Interviewer: We have two chains to discuss, a target and a 72-residue minibinder.
The target, a Mut7-C RNAse domain-containing protein from Hymenobacteraceae: MPPGARVEVFAHAEAPPGTEPLLPAVSPPGLPVFVVDVHLGTLARALRLLGFDTVYAQEMPDAAIAAVAEREERVVLTRDVGLLKHRKVQWGYWLRSQHTRPQLEEVIRRYDLKPWFQPFTRCTVCNGTLTEVPKEAVQERLPPKTKLYFHEFFQCASCRRVYWKGSHYDRMRTFLGQLE
The starting binder: GDDGDIFDDDLEIFLMILIIKLREALKKVKESGSEEAKKILKEFKSDAKFFAAQAKDADKEAVKELKNLLKQ

Predicted starting complex, target first:
């Protein structure tokens, strides 16, 4: 059985021709982790919202992106064919669309991400892990109205940004957490 | 701000995901017509109406797309 045979059958059934990376790279085993190029910040935030470990930095040159991808075994998401041809890039996906929403759809389909959604577990700003924290641990940072009306909080372990469960949180979480 | 309501800080992203799931639900009803698919679509349309109303001017492009999908 040739490498990537299952991927090609899946892509043939659901995706346009040529959706494979331009390099002879297949997805790594297991659930992928990502690195995106500097123009894809909104895509990074979207993947992080869904719980996926996604590296992004505004001023990361191609060589640094490729080094991170090699060192951390990350899938490179980009519209730049030159980046995908970099010798350190083992896994990559060439995004067809210029717009974030179709890009997110491409990635979700390409890597079969739906069964693995874990929304609100990862900081969309810095990629750190969110943990639930008691109100008193973060109380001095809260706006006055937030302190009065909200009771459940998360904090990023890396950048220390605080998030709280707003009035629509349960509905959003139910919607985002649904499996097929 | 540094800190925020999960809904407000990531509204743009959430609406993207809502649009994606709503399109998939519409497609599934078109393909299968099953009562299960129709029930799921009805729930997603309810969510779409609710969140489109909350978003209003915050993401006009996403709200426009949601309204188009709701007509189907």
């Amino acid at each position: 059985m040739p490498p990537g045979a299952r991927v090609e059958v899946f892509a043939h059934a659901e995706a346009p021709p040529g959706t494979e990376p331009l390099l002879p790279a297949v997805s790594p085993p297991g659930l992928p982790v990502f690195v995106v190029d500097v123009h894809l910040g909104t895509l990074a935030r979207a993947l992080r919202l869904l719980g996926f470990d996604t590296v992004y930095a505004q001023e990361m040159p191609d060589a640094a992106i490729a080094a991170v991808a090699e060192r951390e075994e990350r899938v490179v998401l980009t519209r730049d064919v030159g980046l995908l041809k970099h010798r350190k890039v083992q896994w990559g996906y060439w995004l067809r669309s210029q717009h974030t929403r179709p890009q997110l759809e491409e990635v979700i389909r390409r890597y079969d991400l739906k069964p693995w959604f874990q929304p609100f577990t990862r900081c969309t700003v810095c990629n750190g892990t969110l943990t639930e924290v008691p109100k008193e641990a973060v109380q001095e940072r809260l706006p006055p109205k937030t302190k009065l009306y909200f009771h459940e909080f998360f904090q990023c372990a890396s950048c220390r940004r605080v998030y709280w469960k707003g009035s629509h949180y349960d509905r959003m979480r139910t919607f985002l957490g649904q499996l097929e | 701000g540094d800190d925020g309501d999960i809904f407000d800080d990531d509204l743009e992203i959430f609406l993207m995901i809502l649009i994606i799931k709503l399109r998939e639900a519409l497609k599934k009803v078109k393909e299968s017509g099953s009562e299960e698919a129709k029930k799921i679509l009805k729930e997603f349309k309810s969510d779409a109406k609710f969140f489109a109303a909350q978003a209003k001017d915050a993401d006009k492009e996403a709200v426009k797309e949601l309204k188009n999908l709701l007509k189907q």
Where does the binder sit?

Designer: Mostly against target helices around R45 to L50, T100 to I108 and H168 to Q178, plus strand and loop residues such as F120, V162 and W164. The binder's first helix does most of the work: D10 pairs with the target's R45, F14 rests on M172, F175 and L176, and I20 lies along R101, L104 and E105. From its second helix, F50 and F51 meet the target's H168, R171 and M172.

Interviewer: How far can we trust what follows?

Designer: Structures and outcomes alike are computed: a structure prediction model's interface score sets each verdict, and no assay has been done. Each trial is compared with the baseline, the best design so far.

Interviewer: Trial 1 is M16I+I40Y+E43R. What's it likely to do to binding?

Designer: Likely enhance it, by prediction, so all three substitutions join the baseline. I16 keeps M16's contacts with the target's T100 and R101. Y40 gains a light touch on Q178, and R43 grazes T174 as well as Q178. Elsewhere, the binder's F14 now reaches L49 and F120. The edited positions change so little that their contacts don't explain the gain.

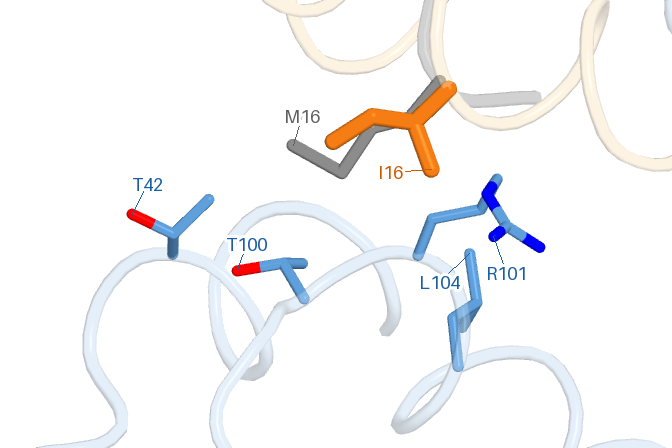
Close-up of M16I near the target's T42, T100, R101 and L104, with the old side chain gray, the new one orange and the target blue. Each close-up shows one of several predicted models, with close polar atoms joined by dashes; the description keeps to bonds found in a majority of the models.

Interviewer: Trial 2 is I6K+F50W. Is that something I'd regret ordering, binding-wise?

Designer: Probably; predicted binding gets much worse, and the baseline stays. I6 sits among the target's F120, F154 and Y163, with a backbone-to-backbone hydrogen bond to W164, while F50 covers H168 and R171. With the pair changed, the model can't settle on a docked arrangement. One plausible reason is that lysine's charge suits that aromatic surroundings poorly, though F50W may share the blame.

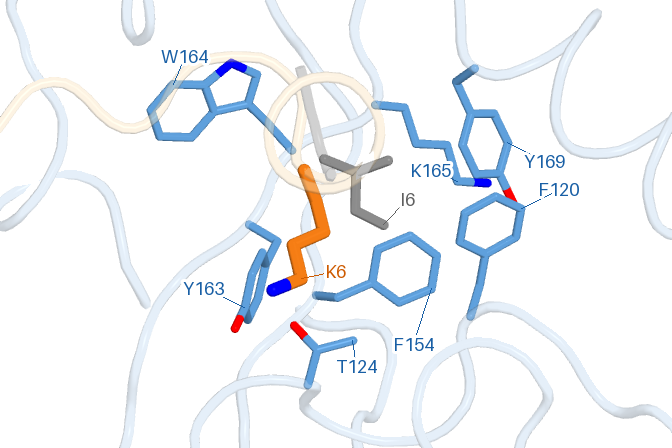
I6K laid onto the earlier design's pose, near the target's F120, T124, F154, Y163, W164, K165 and Y169.

Interviewer: Trial 3 is D10S+F44V+F51N+E65Q. True or false: compared with the baseline, it changes binding very little.

Designer: False; binding is predicted to deteriorate sharply, so none of it is kept. D10 has a salt bridge to the target's R45 and a hydrogen bond to T124, and E65 has a salt bridge to R101. F44 lies on F175, and F51 on R171 and M172. No trustworthy complex comes back. Losing two negative charges that face arginines probably hurts, but the trial can't separate that from the two lost aromatics.

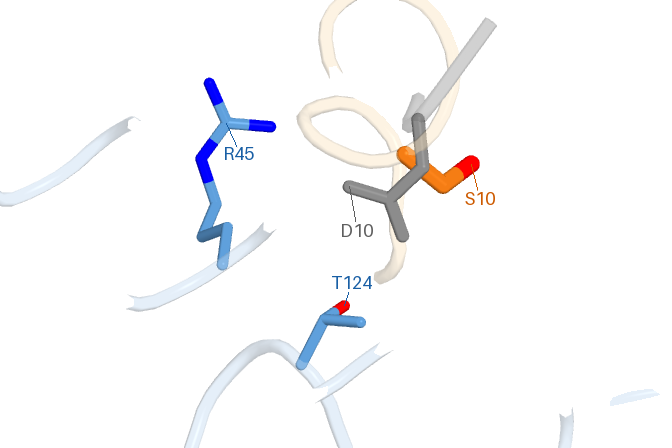
D10S laid onto the earlier design's pose, near the target's R45 and T124.

Interviewer: Trial 4 is D2T+L18Q+F50I+E65D. For binding to the target, is it an upgrade or a downgrade?

Designer: A downgrade, and a large one by prediction; the baseline stands. D2 has no steady contact to lose, and E65D keeps the charge that pairs with the target's R101. L18 rests on F175, and F50 on H168 and R171. The docking prediction falls apart, so there are no new contacts to read. Polar glutamine against F175 is a reasonable suspect, as is losing the ring at 50.

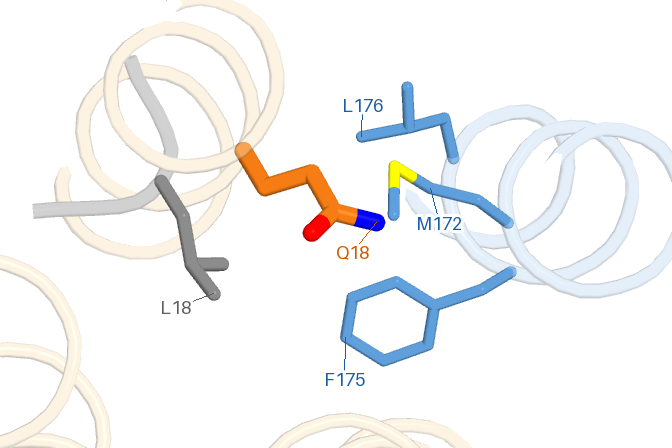
Close-up of L18Q near the target's M172, F175 and L176.

Interviewer: Trial 5 is D5N+D9E+F14L+I20S. What's it likely to do to binding?

Designer: Likely diminish it, and by a lot in the model's view, so nothing carries over. D5 and D9 have only glancing contacts, with W164 and G166 and with R45. F14 is busier, meeting the target's L49, F120, M172 and L176, and I20 covers R101, L104 and E105. Again the model offers no dependable pose. Both of those positions lose greasy bulk, which may be why.

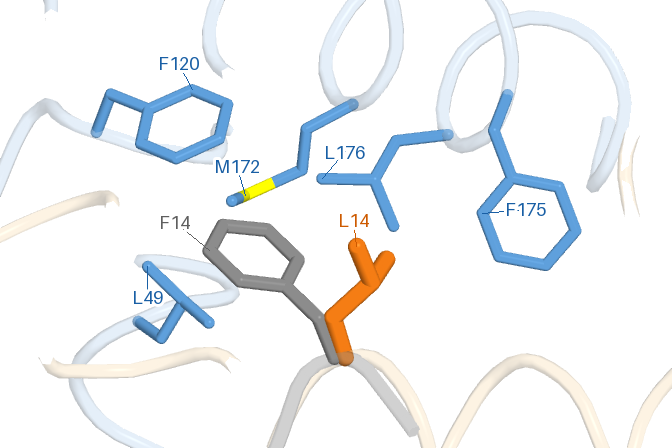
Close-up of F14L near the target's L49, F120, M172, F175 and L176.

Interviewer: Trial 6 is G4S+F7L+R43N+F50Y. Is that something I'd regret ordering, binding-wise?

Designer: Probably; binding is predicted to get worse, and the baseline is unchanged. S4 grazes the target's W164 just as G4 does. L7 leaves F120 for H168 and M172, N43 loses its light contacts, and Y50 keeps R171 but not H168. The binder's F14 also lets go of L49 and F120. Leucine is smaller than phenylalanine and has no ring, so F7L may contribute, but the trial doesn't isolate it.

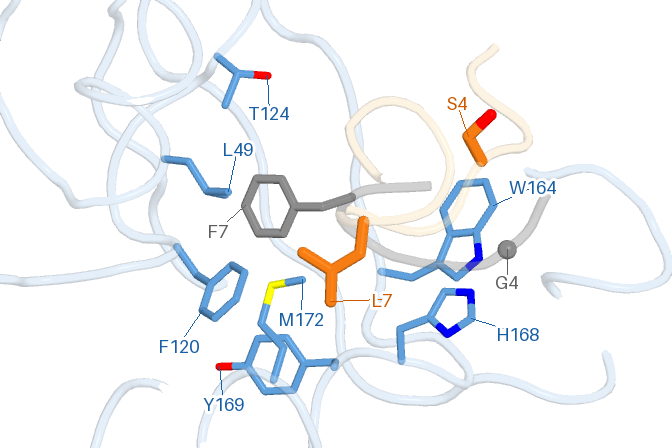
Close-up of F7L and G4S near the target's L49, F120, T124, W164, H168, Y169 and M172.

Interviewer: Trial 7 is I6Q+K21F. True or false: compared with the baseline, it changes binding very little.

Designer: False; binding is predicted to improve greatly, and both substitutions enter the baseline. Q6 trades the target's F120, F154 and Y163 for W164 and G166, and gives up the backbone hydrogen bond. K21 touches F175 and L179 and hydrogen-bonds to the backbone of Q178; F21 instead meets I108, K114, F117 and L179. Y40's side chain now hydrogen-bonds to the backbone of E180. A greasy ring plausibly suits I108, F117 and L179 better than lysine does, though the pair was only tried together.

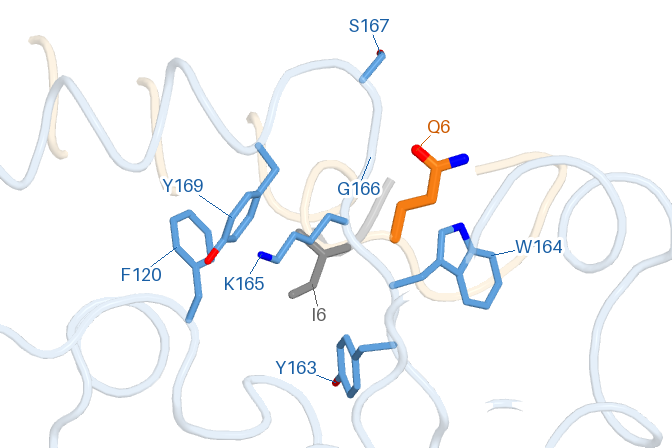
Close-up of I6Q near the target's F120, Y163, W164, K165, G166, S167 and Y169.

Interviewer: Trial 8 is D5L+D8N+L11M+F21Y. Is it an upgrade or a downgrade?

Designer: A downgrade, by prediction, so the baseline holds. L5 loses D5's salt bridge to the target's R161. N8 loses the hydrogen bonds that D8's side chain makes to the backbone of S167, H168 and Y169. M11 still rests on M172, and Y21 keeps K114, F117 and L179 but drops I108. The missing negative charge beside R161 is one likely cost among several.

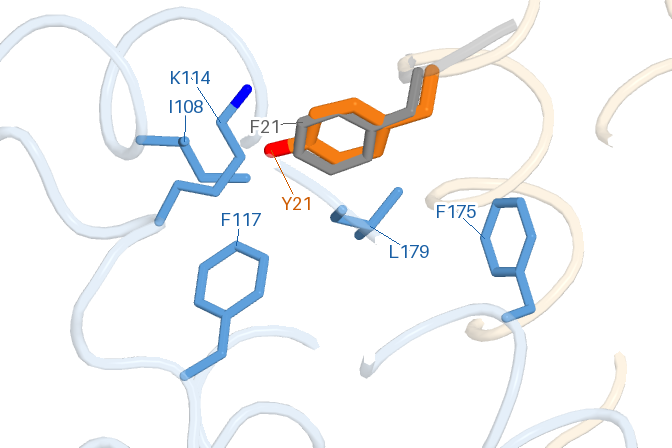
Close-up of F21Y near the target's I108, K114, F117, F175 and L179.

Interviewer: Trial 9 is I16Y+Y40H+F50E+E65F. What's it likely to do to binding?

Designer: Likely diminish it, the model says, and nothing is adopted. Y16 meets the same T100 and R101 as I16. H40 loses the hydrogen bond to E180's backbone. E50 swaps contact with the target's H168 and R171 for a salt bridge to R171, while F65 stays on R101 without E65's salt bridge. The new charge pair at 50 evidently doesn't make up for the rest of the package.

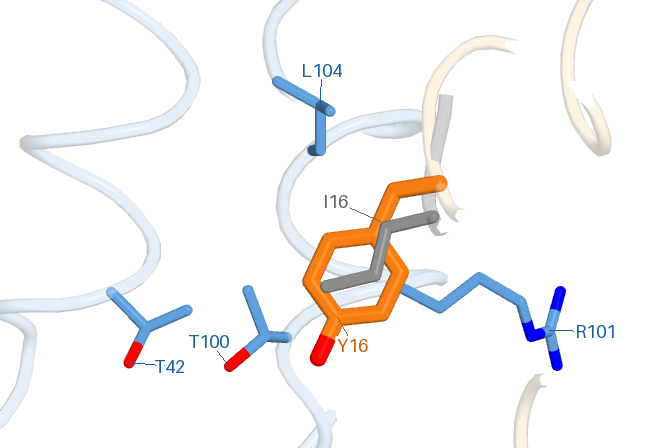
Close-up of I16Y near the target's T42, T100, R101 and L104.

Interviewer: Trial 10 is D8K+L11I+F14L+Y40H. Is that something I'd regret ordering, binding-wise?

Designer: Probably; predicted binding gets much worse, and the baseline stays put. K8 has no steady contact, so D8's hydrogen bonds to the target's 167–169 backbone vanish. I11 slips from M172 to a faint touch on H168, L14 keeps M172 but loses F175 and L176, and H40 holds nothing. Reversing the charge at 8 is a likely part of the damage, alongside the smaller side chain at 14.

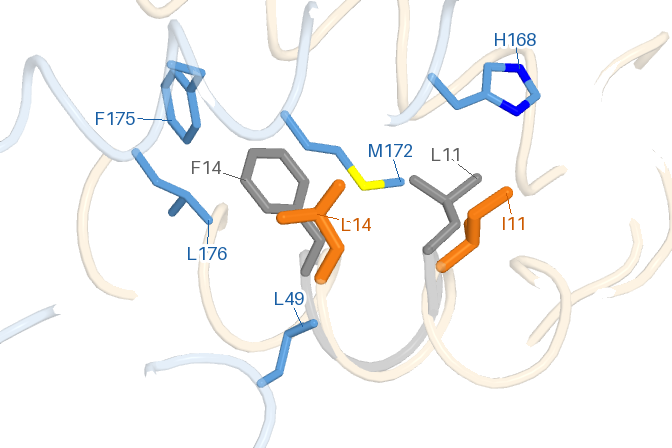
Close-up of F14L and L11I near the target's L49, H168, M172, F175 and L176.

Interviewer: Trial 11 is D8E+D10S+F14M+D47E. True or false: compared with the baseline, it changes binding very little.

Designer: False; binding is predicted to deteriorate, and the baseline is kept. M14 touches the same M172, F175 and L176 as F14, and E47 keeps D47's salt bridge to the target's R171 and its contact with F175. The losses are at the other two: E8 has no steady contact, and S10 retains only L49, without the R45 salt bridge or T124. Serine's lack of charge beside R45 probably matters.

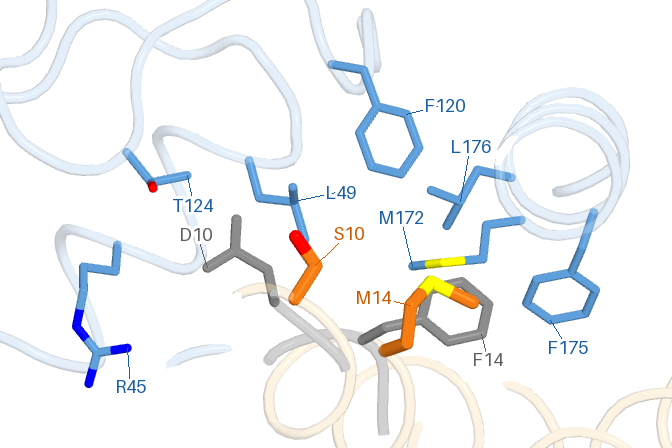
Close-up of F14M and D10S near the target's R45, L49, F120, T124, M172, F175 and L176.

Interviewer: Trial 12 is Q6E+F7L+F21W+Q54F. Is it an upgrade or a downgrade?

Designer: A downgrade, and a large one by prediction, so all four are dropped. In the baseline F7 meets F120, L130, F154, Y163, W164, K165 and Y169 of the target, F21 has its greasy neighbors, and Q54 hydrogen-bonds to H168. The altered binder gets no convincing placement. Leucine probably fills F7's largely aromatic surroundings less well, but three other changes came with it.

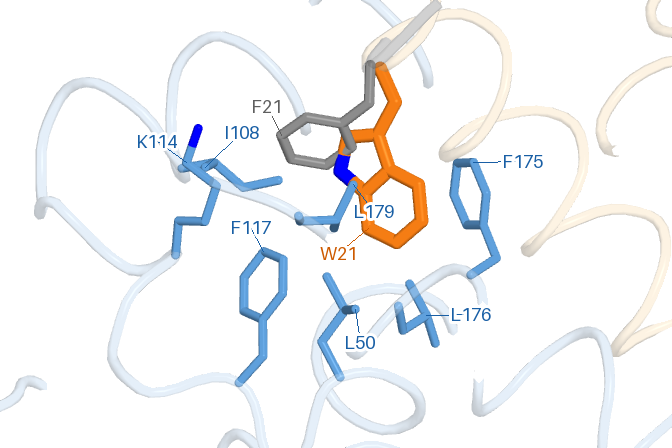
F21W laid onto the earlier design's pose, near the target's L50, I108, K114, F117, F175, L176 and L179.

Interviewer: Trial 13 is Q6H+D8I+I20N+F50D. What's it likely to do to binding?

Designer: Likely diminish it severely, as modelled; the baseline remains. Q6 sits by the target's W164 and G166, D8 bonds to the 167–169 backbone, I20 lies on R101, L104 and E105, and F50 on H168 and R171. With all four replaced, the model finds no reliable docking. Isoleucine can't make D8's side-chain hydrogen bonds, which is one probable cause.

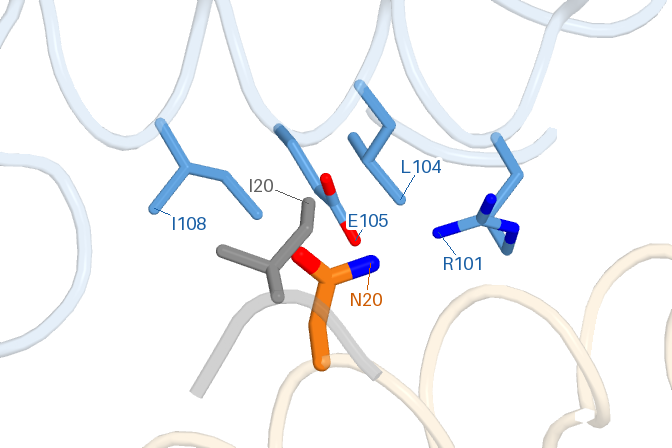
Close-up of I20N near the target's R101, L104, E105 and I108.

Interviewer: Trial 14 is L11I+L18I+Y40A+F51R. Is that something I'd regret ordering, binding-wise?

Designer: Probably; binding is predicted to get much worse, and the baseline is untouched. The binder shifts on the target. I11 and A40 lose their contacts, and I18 trades F175 for a faint touch on M172. R51 hydrogen-bonds to H168 but leaves R171 and M172. Placing an arginine near the target's R171 may add repulsion, though the shift could stem from any of the four.

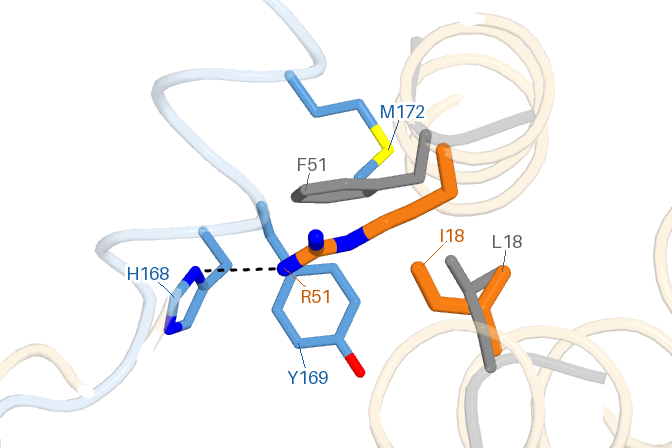
Close-up of F51R and L18I, with the old binder laid onto the new pose, near the target's H168, Y169 and M172.

Interviewer: Trial 15 is I17W+I20Y+Y40L. True or false: compared with the baseline, it changes binding very little.

Designer: False; binding is predicted to deteriorate badly, and no substitution is retained. I17 touches the target's L50, I20 covers R101, L104 and E105, and Y40 hydrogen-bonds to E180's backbone. The complex can't be predicted with confidence afterwards. Tryptophan and tyrosine may be too bulky for places that hold isoleucine, and leucine can't replace Y40's hydrogen bond.

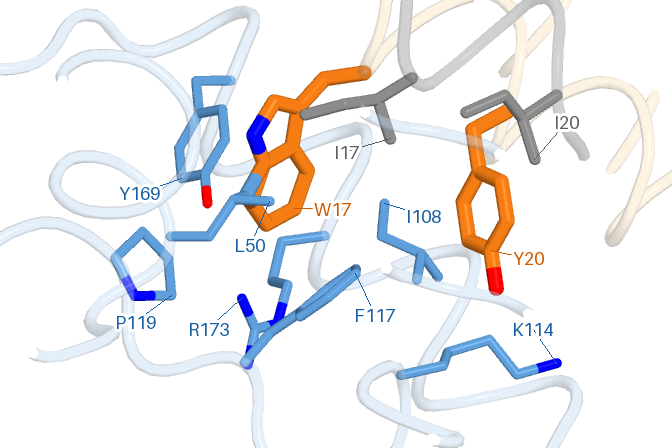
Close-up of I17W and I20Y near the target's L50, I108, K114, F117, P119, Y169 and R173.

Interviewer: Trial 16 is Q6L+F7L+D10Y+F50E. Is it an upgrade or a downgrade?

Designer: A downgrade, again a large one by prediction, and the baseline survives. L6 reaches F120 and Y163 and regains a backbone hydrogen bond to W164. But L7 keeps only H168 of the target, and Y10 holds L49 and T124 without the salt bridge to R45. E50 stays on H168 and R171 and adds a salt bridge to R171. The pose moves, too. The smaller side chain at 7 is a likely contributor.

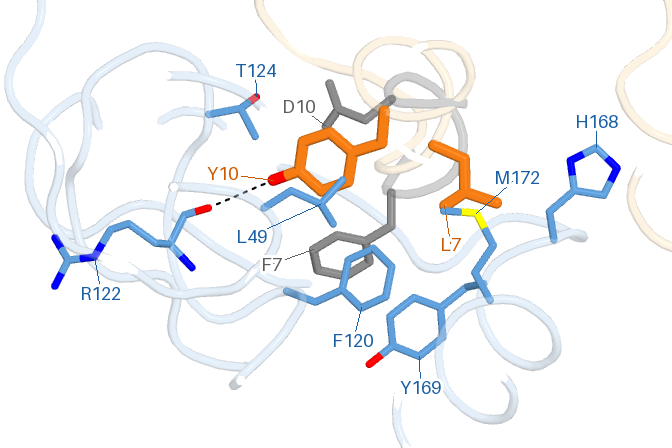
Close-up of F7L and D10Y near the target's L49, F120, R122, T124, H168, Y169 and M172.

Interviewer: Trial 17 is I19V+F51Y. What's it likely to do to binding?

Designer: Likely diminish it, according to the model, so the baseline doesn't change. V19 still rests on the target's R101. Y51's side chain gains hydrogen bonds to the backbone of H168 and M172, yet Y40 loses its own to E180. On paper that is a fair exchange, so the contacts don't really explain the drop.

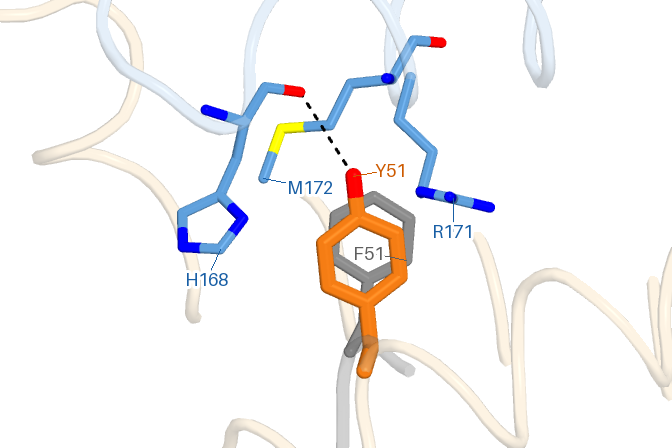
Close-up of F51Y near the target's H168, R171 and M172.

Interviewer: Trial 18 is D2E+K28R+D47T+Q54N. Is that something I'd regret ordering, binding-wise?

Designer: No, predicted binding improves, and all four join the baseline. E2, like D2, has no steady contact. R28 gains a hydrogen bond to the backbone of the target's E180, despite sitting near the like-charged K114. T47 gives up the salt bridge to R171 but keeps F175, and N54 loses H168. R43 now hydrogen-bonds to Q178's backbone. The new arginine contact may outweigh the losses, but nothing isolates it.

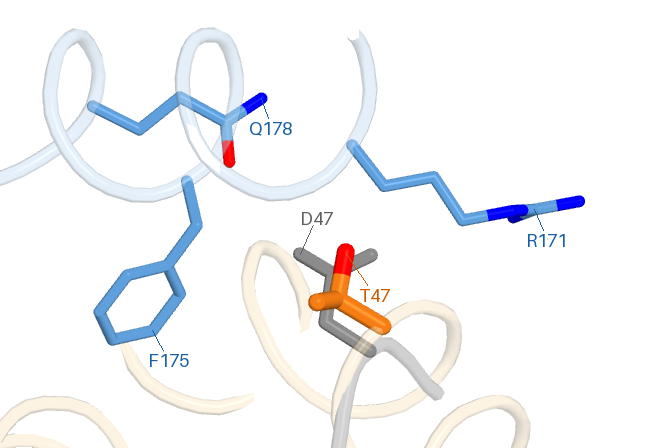
Close-up of D47T near the target's R171, F175 and Q178.

Interviewer: So which design comes out on top?

Designer: The one from trial 18, predicted to bind far better than the start. It carries D2E+I6Q+M16I+K21F+K28R+I40Y+E43R+D47T+Q54N.
The best design: GEDGDQFDDDLEIFLIILIIFLREALKRVKESGSEEAKKYLKRFKSTAKFFAANAKDADKEAVKELKNLLKQ

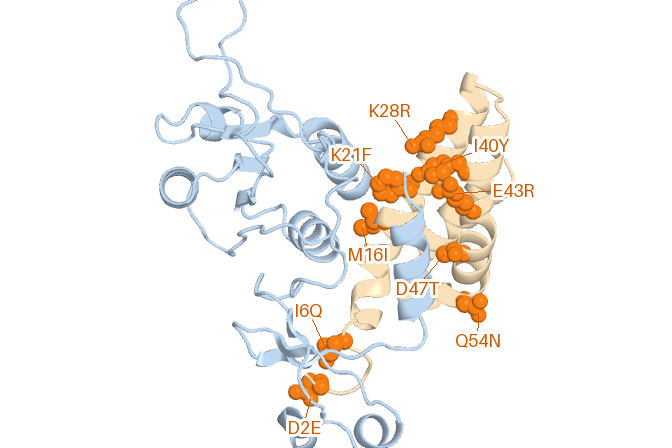
The whole final complex, with the target pale blue, the binder pale orange and the side chains that differ from the start shown as orange spheres.

Interviewer: What does this target want from a binder?

Designer: The predictions favor a greasy first helix with acids at its edge. Position 7 wants phenylalanine among F120, F154, Y163 and W164; leucine there sits in three losing trials. Position 14 also favors phenylalanine, 18 leucine and 20 isoleucine, against the target's 172–176 stretch and its R101 to E105. F21 suits I108, F117 and L179; tyrosine and tryptophan both appear in losing sets.

Interviewer: And the polar positions?

Designer: Keep aspartate at 8, where even glutamate loses the bonds to the 167–169 backbone, and at 10, facing R45. Y40, R28 and R43 serve the target's chain end, Q178 to E180. Position 6 did best as glutamine, while lysine, glutamate, histidine and leucine all came in losing sets.

Interviewer: What should I avoid?

Designer: Replacing F50 or F51, which never paid off here, even when the newcomer gained a salt bridge or hydrogen bonds. Avoid lysine at 8 and arginine at 51 too. Positions 47 and 54 look more forgiving, since D47T and Q54N shed contacts within a winning set. Every trial combined substitutions, though, so these are leanings to test one at a time.